# Side-chain substitutions in a minibinder for a PqqD family protein

An arginine on a β-strand marks this site on a PqqD family protein from Micrococcales, offering a binder both a positive charge and backbone to pair with. The structures and binding effects described here all come from computation, not experiment.

Target: MTIQLKRGVVFSEADGQSVLTGAGRRAAYYRLNEVGTISLGLMLEGASADAAAEIVSERYSVGVDQVRADIGALVDDLRAADLIRAPKR

Starting minibinder, 81 residues: MNEYEEYYDEVLEEVDLGIFSEKEKKELIKEFKKWLKKKKFKDYIPGASPKGFLIALYLIFLLQNGIIDDSEFKQIQINLQ

Here is the predicted structure of the unmutated complex.
């Protein structure tokens, strides 16, 4: 399973932070902190959510179960906001 | 959104728009402020640098309004690392 942004979604990074926006005038803007930014970046490059969680956990010395939960919530929010392509089950 | 007011000078200095004059850059910031007031935000994973978000949003503004293209957007992103 890979994460892919929908066409027209912009991912803008600066200073360890990021903003995601969907296409269109009324699209919401999602602000991600450093953990969310790195996690999403890794998954967009092909990492699984579990692999991203391990990398982030080691880099920031945060429990892997907490990072895994945060990544799951991030992915759920991005899907609910229609920002990522939904893979088949 | 007034949380960003103190960072606009830093955005001007951090984002290299070398082909634009100082007056043009200041006018772009004025237009960016107007654009930004219309936006609604949702936070994911709180605890954030206001400066970083403002720079990220400024780049989206520049891209969406045709002031920079995708290649310029990517290059500025690299330079900000």
């Amino acid at each position: 399973m890979t994460i892919q942004l929908k066409r027209g979604v912009v991912f803008s990074e600066a200073d360890g932070q990021s903003v995601l926006t969907g296409a269109g005038r009324r699209a919401a803007y999602y602000r991600l902190n450093e953990v969310g930014t790195i996690s999403l970046g890794l998954m967009l490059e092909g990492a699984s959510a579990d692999a991203a969680a391990e990398i982030v956990s080691e880099r920031y010395s945060v429990g892997v179960d907490q990072v895994r939960a945060d990544i799951g919530a991030l992915v759920d929010d991005l899907r609910a906001a229609d920002l990522i392509r939904a893979p088949k089950r | 959104m007034n949380e960003y007011e103190e960072y606009y000078d830093e955005v001007l200095e951090e984002v290299d728009l070398g082909i634009f004059s100082e007056k043009e850059k200041k006018e772009l910031i004025k237009e960016f402020k107007k654009w930004l007031k219309k936006k609604k935000f949702k936070d994911y994973i709180p605890g954030a640098s206001p400066k970083g978000f403002l720079i990220a949003l400024y780049l989206i503004f520049l891209l969406q309004n045709g002031i920079i293209d995708d290649s310029e957007f990517k290059q500025i992103q690299i330079n900000l690392q």

Binder residues 40–43 form a strand alongside the target's Y29 and R31, the arginine in question. The following loop reaches the target's N33 and a neighboring helix, while binder helices 3 and 4 cover the target's sheet around V10, S12 and V19. Substitutions always refer to the binder. Each mutant is made from, and compared with, the best design so far, called the template.

## Y44L and A48P

What do Y44L and A48P do to the binder's loop? Predicted binding is about the same. Leucine gives up tyrosine's hydrogen bonds to the backbone of the target's D70 and L74, but adds contact with target Y30, L32 and L78, perhaps an even trade. Position 48 contributes little contact either way.

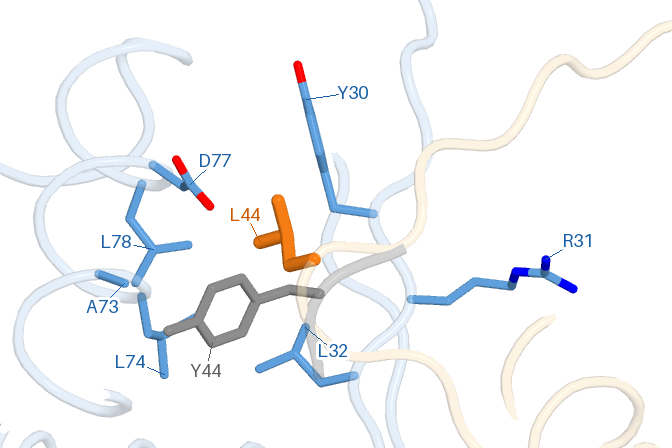
Y44L near target Y30, L32, L74 and D77, with the old side chain gray, the new one orange and target residues blue. Throughout, dashed lines are the polar contacts of just the one model drawn; some don't hold up in repeat predictions, and the text doesn't count them.

## G52H and F73S

How does the binder respond to G52H in helix 3 and F73S in helix 4? It ranks worse. Histidine gains a hydrogen bond to the target's D15, but serine cannot replace phenylalanine against target V10 and S12, and binder L63 also leaves V10. The lost nonpolar cover may outweigh the new bond.

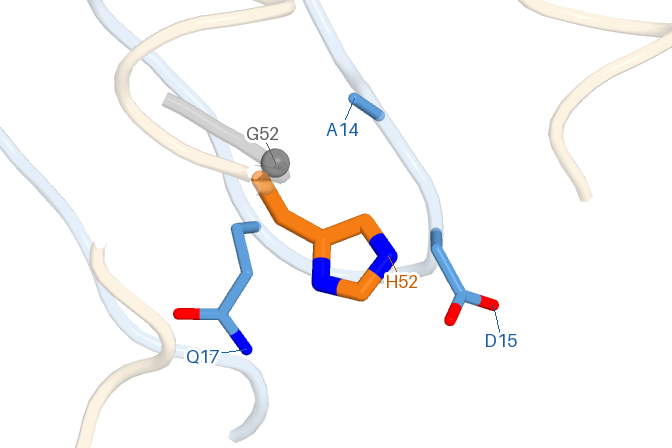
G52H beside target A14, D15 and Q17.

## A56R and I60K

Can helix 3 take A56R and I60K? Predicted binding is far weaker, and the mutant cannot be placed reliably. The original alanine and isoleucine both lie against the target's S12 and V19, where long, charged side chains would probably be crowded and cut off from water.

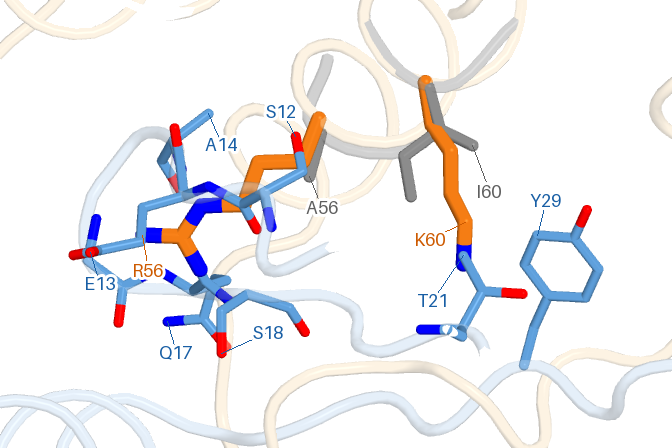
A56R and I60K laid onto the template's pose, near target S12, Q17, T21 and Y29.

## L80N

Does L80N, near the end of helix 4, matter? The ranking hardly moves. Leucine only grazes the target's A14 and asparagine makes no lasting contact, so there seems little to lose.

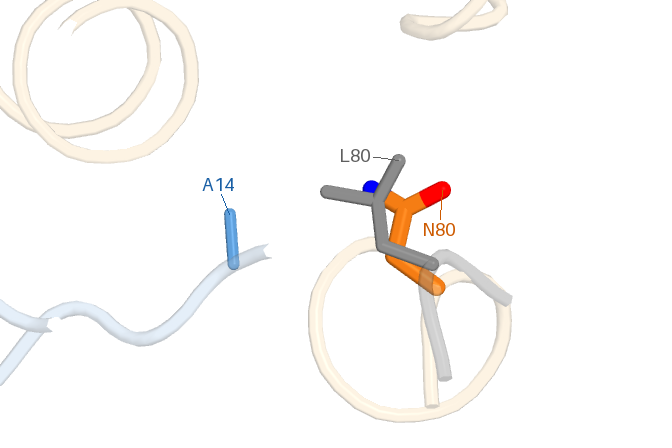
L80N near target A14.

## Y44N

What about Y44N in the loop? It comes out level in the prediction. Asparagine keeps the backbone pairing with the target's R31, touches target L32 and L74, and hydrogen-bonds to target D77. The tyrosine ring appears dispensable.

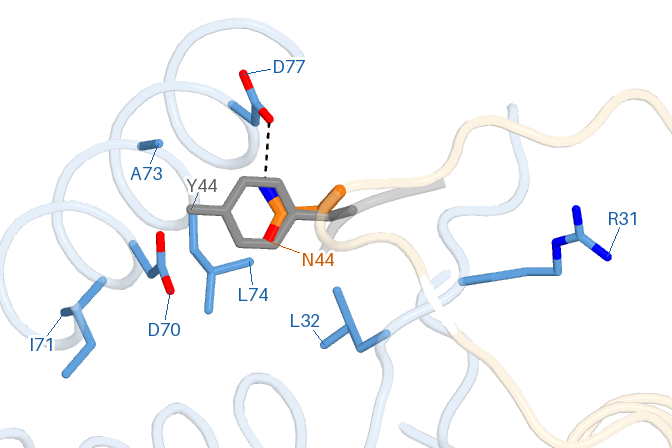
Y44N among target R31, L32, L74 and D77.

## G52T and Q77D

How do G52T and Q77D fare? The mutant comes out far behind in the prediction, with no dependable binding mode. Threonine adds bulk near the target's D15, while aspartate replaces a helix 4 glutamine that hydrogen-bonds to target S12 and the E13 backbone. Crowding or repulsion from E13 could be responsible.

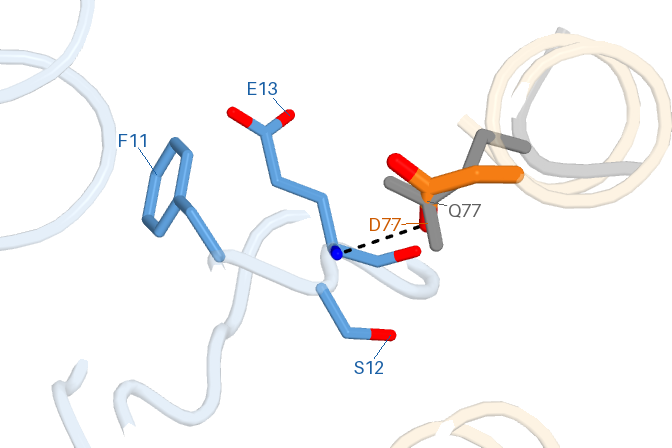
Q77D beside target F11, S12 and E13.

## Y4M and D43T

What follows from Y4M near the N-terminus and D43T in the strand? Predicted binding is weaker. The target's R31 loses a hydrogen bond from the tyrosine and a salt bridge from the aspartate. Threonine's new contact with target Y30 apparently does not compensate.

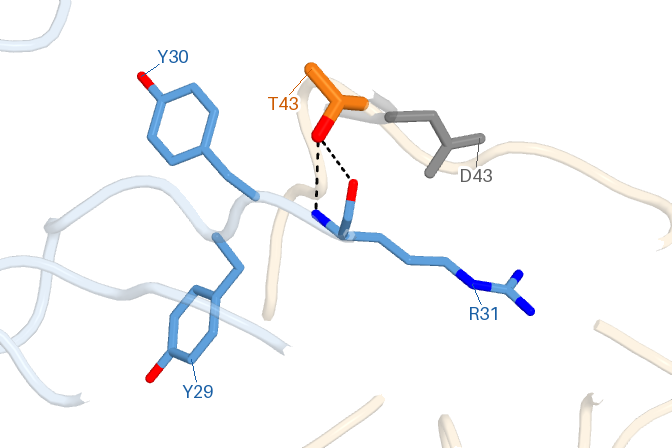
D43T alongside target Y29, Y30 and R31.

## L57F and F73T

Where do L57F and F73T leave the design? It ranks worse. The new ring in helix 3 reaches beyond the target's V19 to Y29 and R31, but threonine vacates target V10 and S12. Binder L63 again loses V10, which suggests a cost to removing F73.

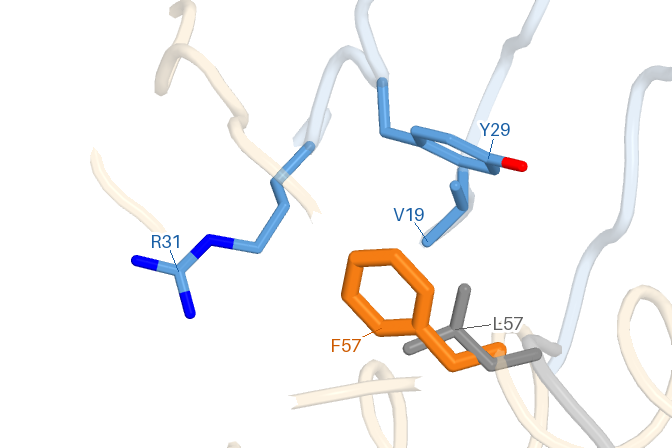
L57F near target V19, Y29 and R31.

## K42Y and L57I

And K42Y with L57I? Predicted binding is essentially unchanged. Tyrosine preserves the strand's backbone bonds to the target's Y29 and R31 and its contact with Y30, adding target A28. Isoleucine covers target V19 much as leucine does.

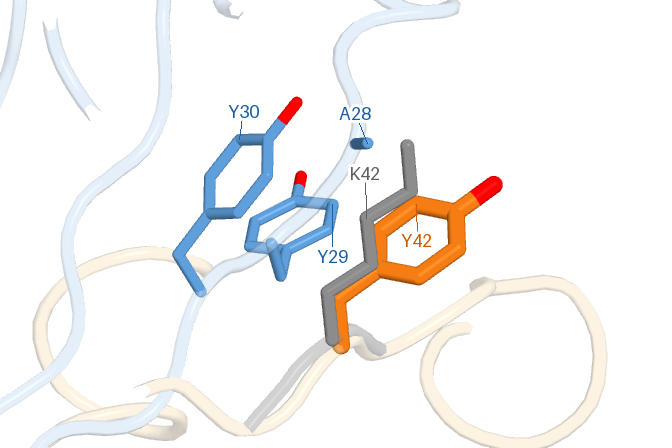
K42Y alongside target A28, Y29 and Y30.

## I60Y

What does I60Y alone do in helix 3? It comes out behind in the prediction. Tyrosine keeps the target's T21 and Y29 and reaches V10, but leaves S12 and V19, and binder F53 loses much of its contact. The larger ring probably shifts the helix on the sheet.

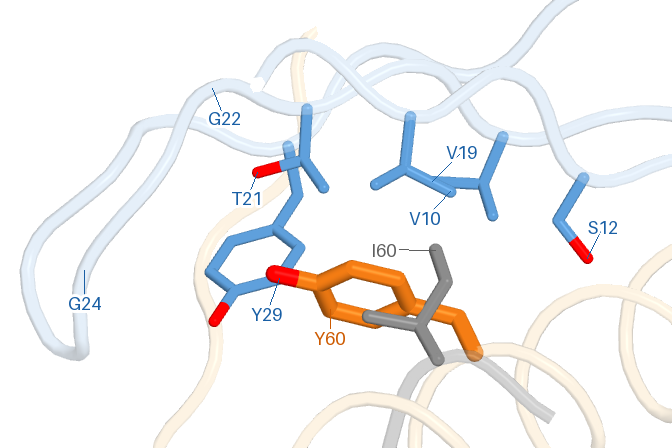
I60Y among target V10, S12, V19, T21 and Y29.

## F53Y

Does the added hydroxyl of F53Y change things? The mutant ranks about the same. The ring keeps its neighbors and gains hydrogen bonds to the target's Q17 and L32 backbone, while binder P46 loses its bond to target N33. These effects may cancel.

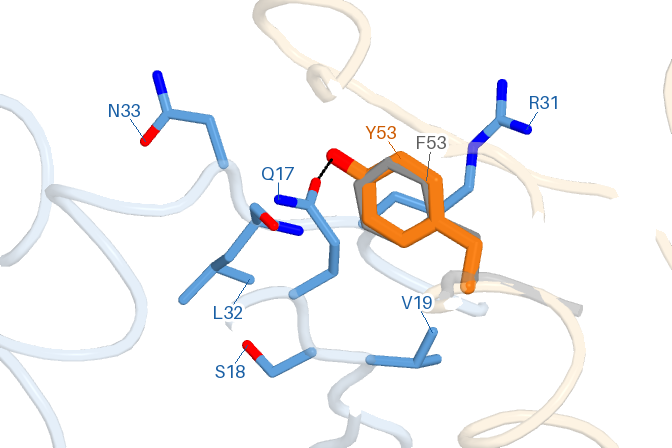
F53Y near target Q17, S18, R31 and L32.

## K42R and F73L

What comes of the conservative pair K42R and F73L? Predicted binding is weaker. Arginine maintains the strand pairing and adds a hydrogen bond to the target's Y30. Leucine, although nonpolar, fails to hold target V10 and S12, making it the likelier cause.

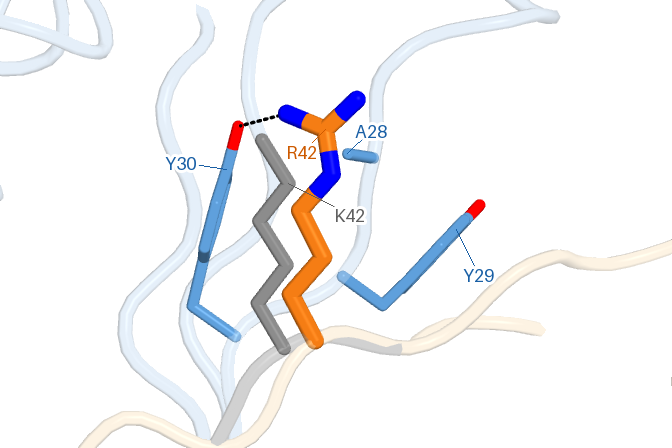
K42R alongside target A28, Y29 and Y30.

## I45Q and F53I

How does I45Q in the loop combine with F53I in helix 3? The mutant comes out ahead in the prediction and becomes the template, carrying both substitutions forward. Glutamine drops the target's V35 but hydrogen-bonds to N33 through its side chain. Isoleucine trades target S18 and L32 for V19, retaining Q17 and R31. Binder Y44 and A48 gain contact with target L32 and N33 respectively, so the loop may sit more snugly. Neither substitution can be credited separately.

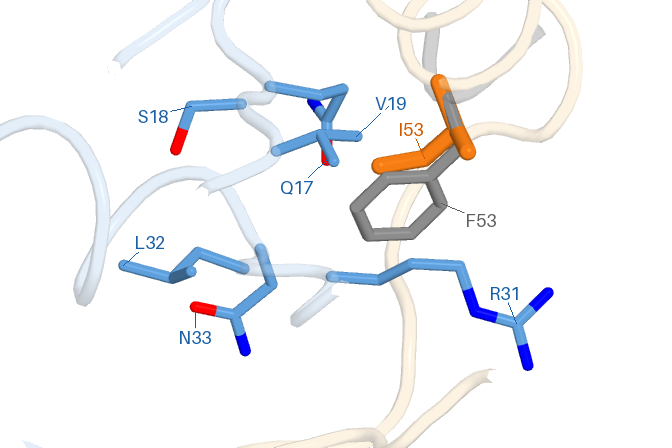
F53I among target Q17, S18, V19, R31 and L32.

## Y44I

What does Y44I do in this template? Predicted binding is stronger, and the substitution is kept. Isoleucine retains the target's Y30, L32 and D77 and the backbone pairing with R31, but gives up L74 and L78. Binder Q45 now bonds to the backbone of target N33. The contacts do not clearly explain the gain. A β-branched residue may suit the end of the strand, although leucine and asparagine were tried only in the earlier template.

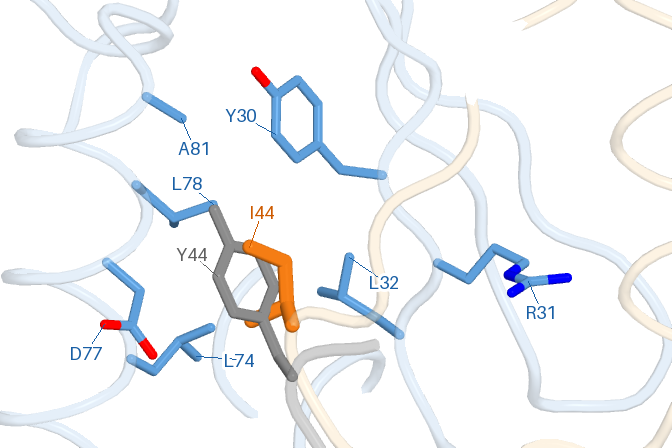
Y44I near target Y30, L32, L74 and D77.

## G52L and Q77D

What happens when G52L accompanies Q77D? The mutant ranks far worse. Leucine rests against the target's D15 and Q17, while binder I53 loses Q17. The new aspartate keeps the bond to the target's E13 backbone but loses the one to S12, and brings like charges close. Since Q77D never appears without a larger residue 52, their effects cannot be separated.

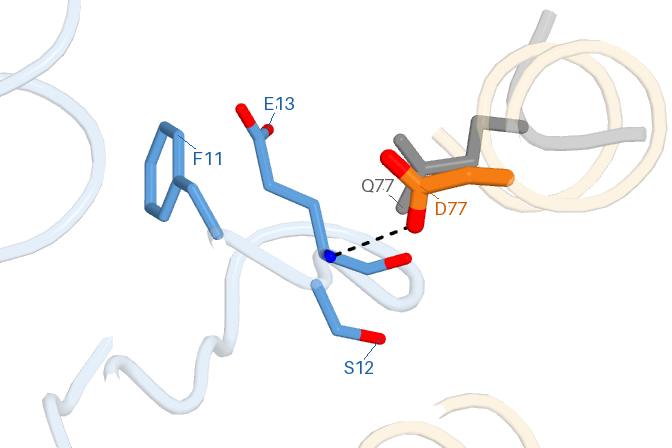
Q77D next to target F11, S12 and E13.

## F41W and K42N

How does the strand handle F41W and K42N? Predicted binding is much weaker. Tryptophan still touches the target's Y29 and R31, and asparagine keeps the backbone pairing and target Y30, so the contacts leave the drop unexplained. Tryptophan's bulk or asparagine's low strand preference might contribute.

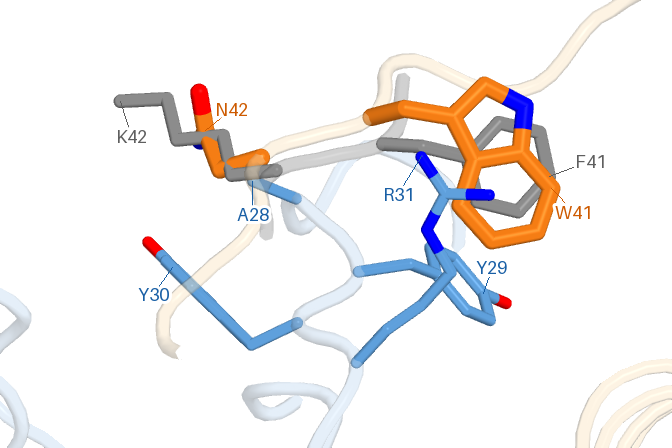
F41W and K42N along target A28, Y29, Y30 and R31.

## I29L and F41I

What about I29L in helix 2 with F41I in the strand? The prediction puts them level with the template. Binder position 29 stays off the interface. Isoleucine 41 loses the target's Y29 but keeps R31, suggesting that a ring is optional here.

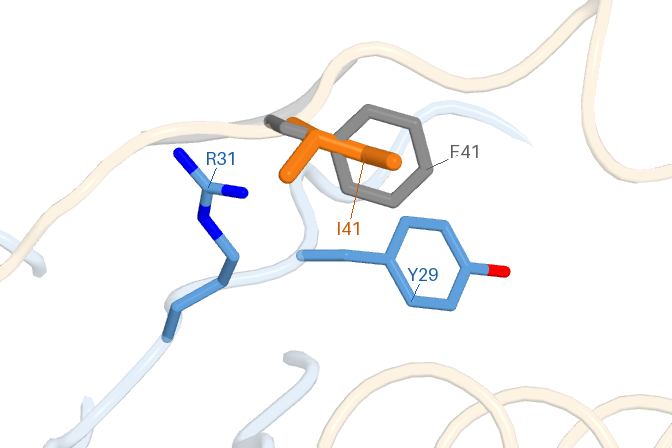
F41I near target Y29 and R31.

## S49N and I53E

What is the effect of S49N in the loop and I53E in helix 3? The mutant falls far behind in the prediction, despite a hydrogen bond from asparagine to the target's D15 and a salt bridge from glutamate to target R31. Position 53 no longer covers target V19, and the loop loosens its hold on target N33. Partly burying a charge may cost more than the bridge returns.

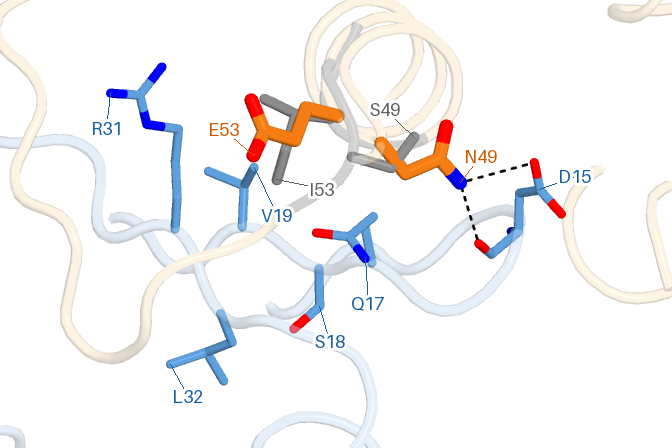
S49N and I53E near target D15, Q17, V19 and R31.

## P46G and I55T

Do P46G in the loop and I55T in helix 3 shift the balance? Predicted binding stays much as it is. Glycine keeps the backbone bond to the target's N33, and threonine still touches target A14. Binder K51 gains a salt bridge to target D15 as binder E3 loses its bridge to target R31.

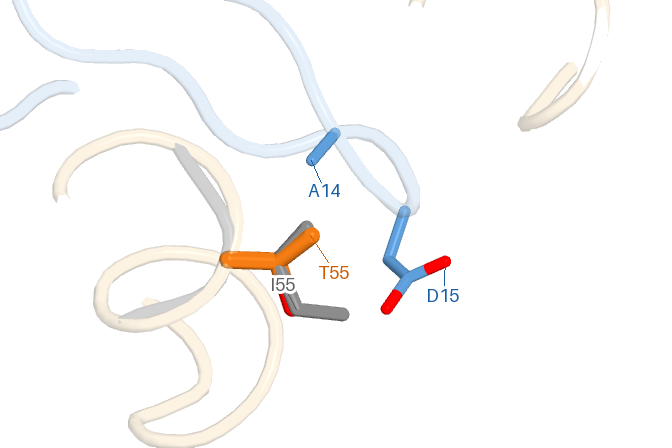
I55T beside target A14 and D15.

## The resulting design

The best design carries Y44I, I45Q and F53I. It ranks far better than the start, and its interface is predicted with confidence.

Final sequence: MNEYEEYYDEVLEEVDLGIFSEKEKKELIKEFKKWLKKKKFKDIQPGASPKGILIALYLIFLLQNGIIDDSEFKQIQINLQ

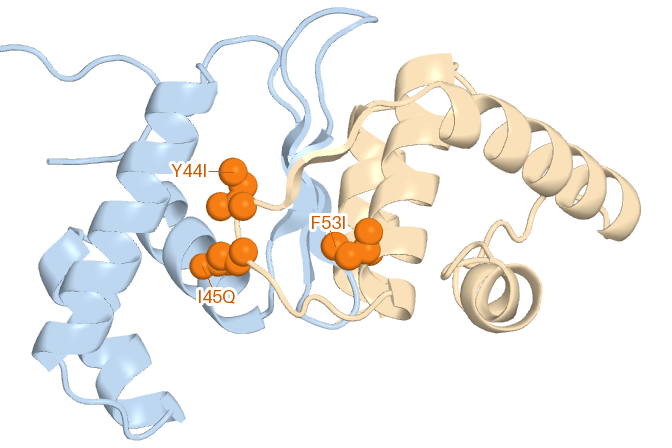
The whole final complex, with the target pale blue, the binder pale orange and side chains that differ from the start as orange spheres.

## What this target wants

The predictions favor a binder strand paired with the target's Y29 and R31, with binder Y4 and D43 supplying polar partners for the arginine. In the loop, they favor isoleucine at 44 against target Y30 and L32. They also favor glutamine at 45, beside target N33, together with isoleucine at 53, over target V19.

Across the sheet, the preferred binder side chains are small at 52 and 56, aliphatic at 57 and 60, phenylalanine at 73 and neutral glutamine at 77. Much of this is inferred from paired substitutions. Binder positions 46, 48, 55 and 80 appear more forgiving.

The predictions argue against charges at binder positions 53, 56 and 60, tyrosine at 60, shrinking F73, combining Q77D with a larger residue 52, and combining F41W with K42N. An extra hydrogen bond or salt bridge does not improve the ranking in the mutants that also uncover the target's nonpolar V10 or V19.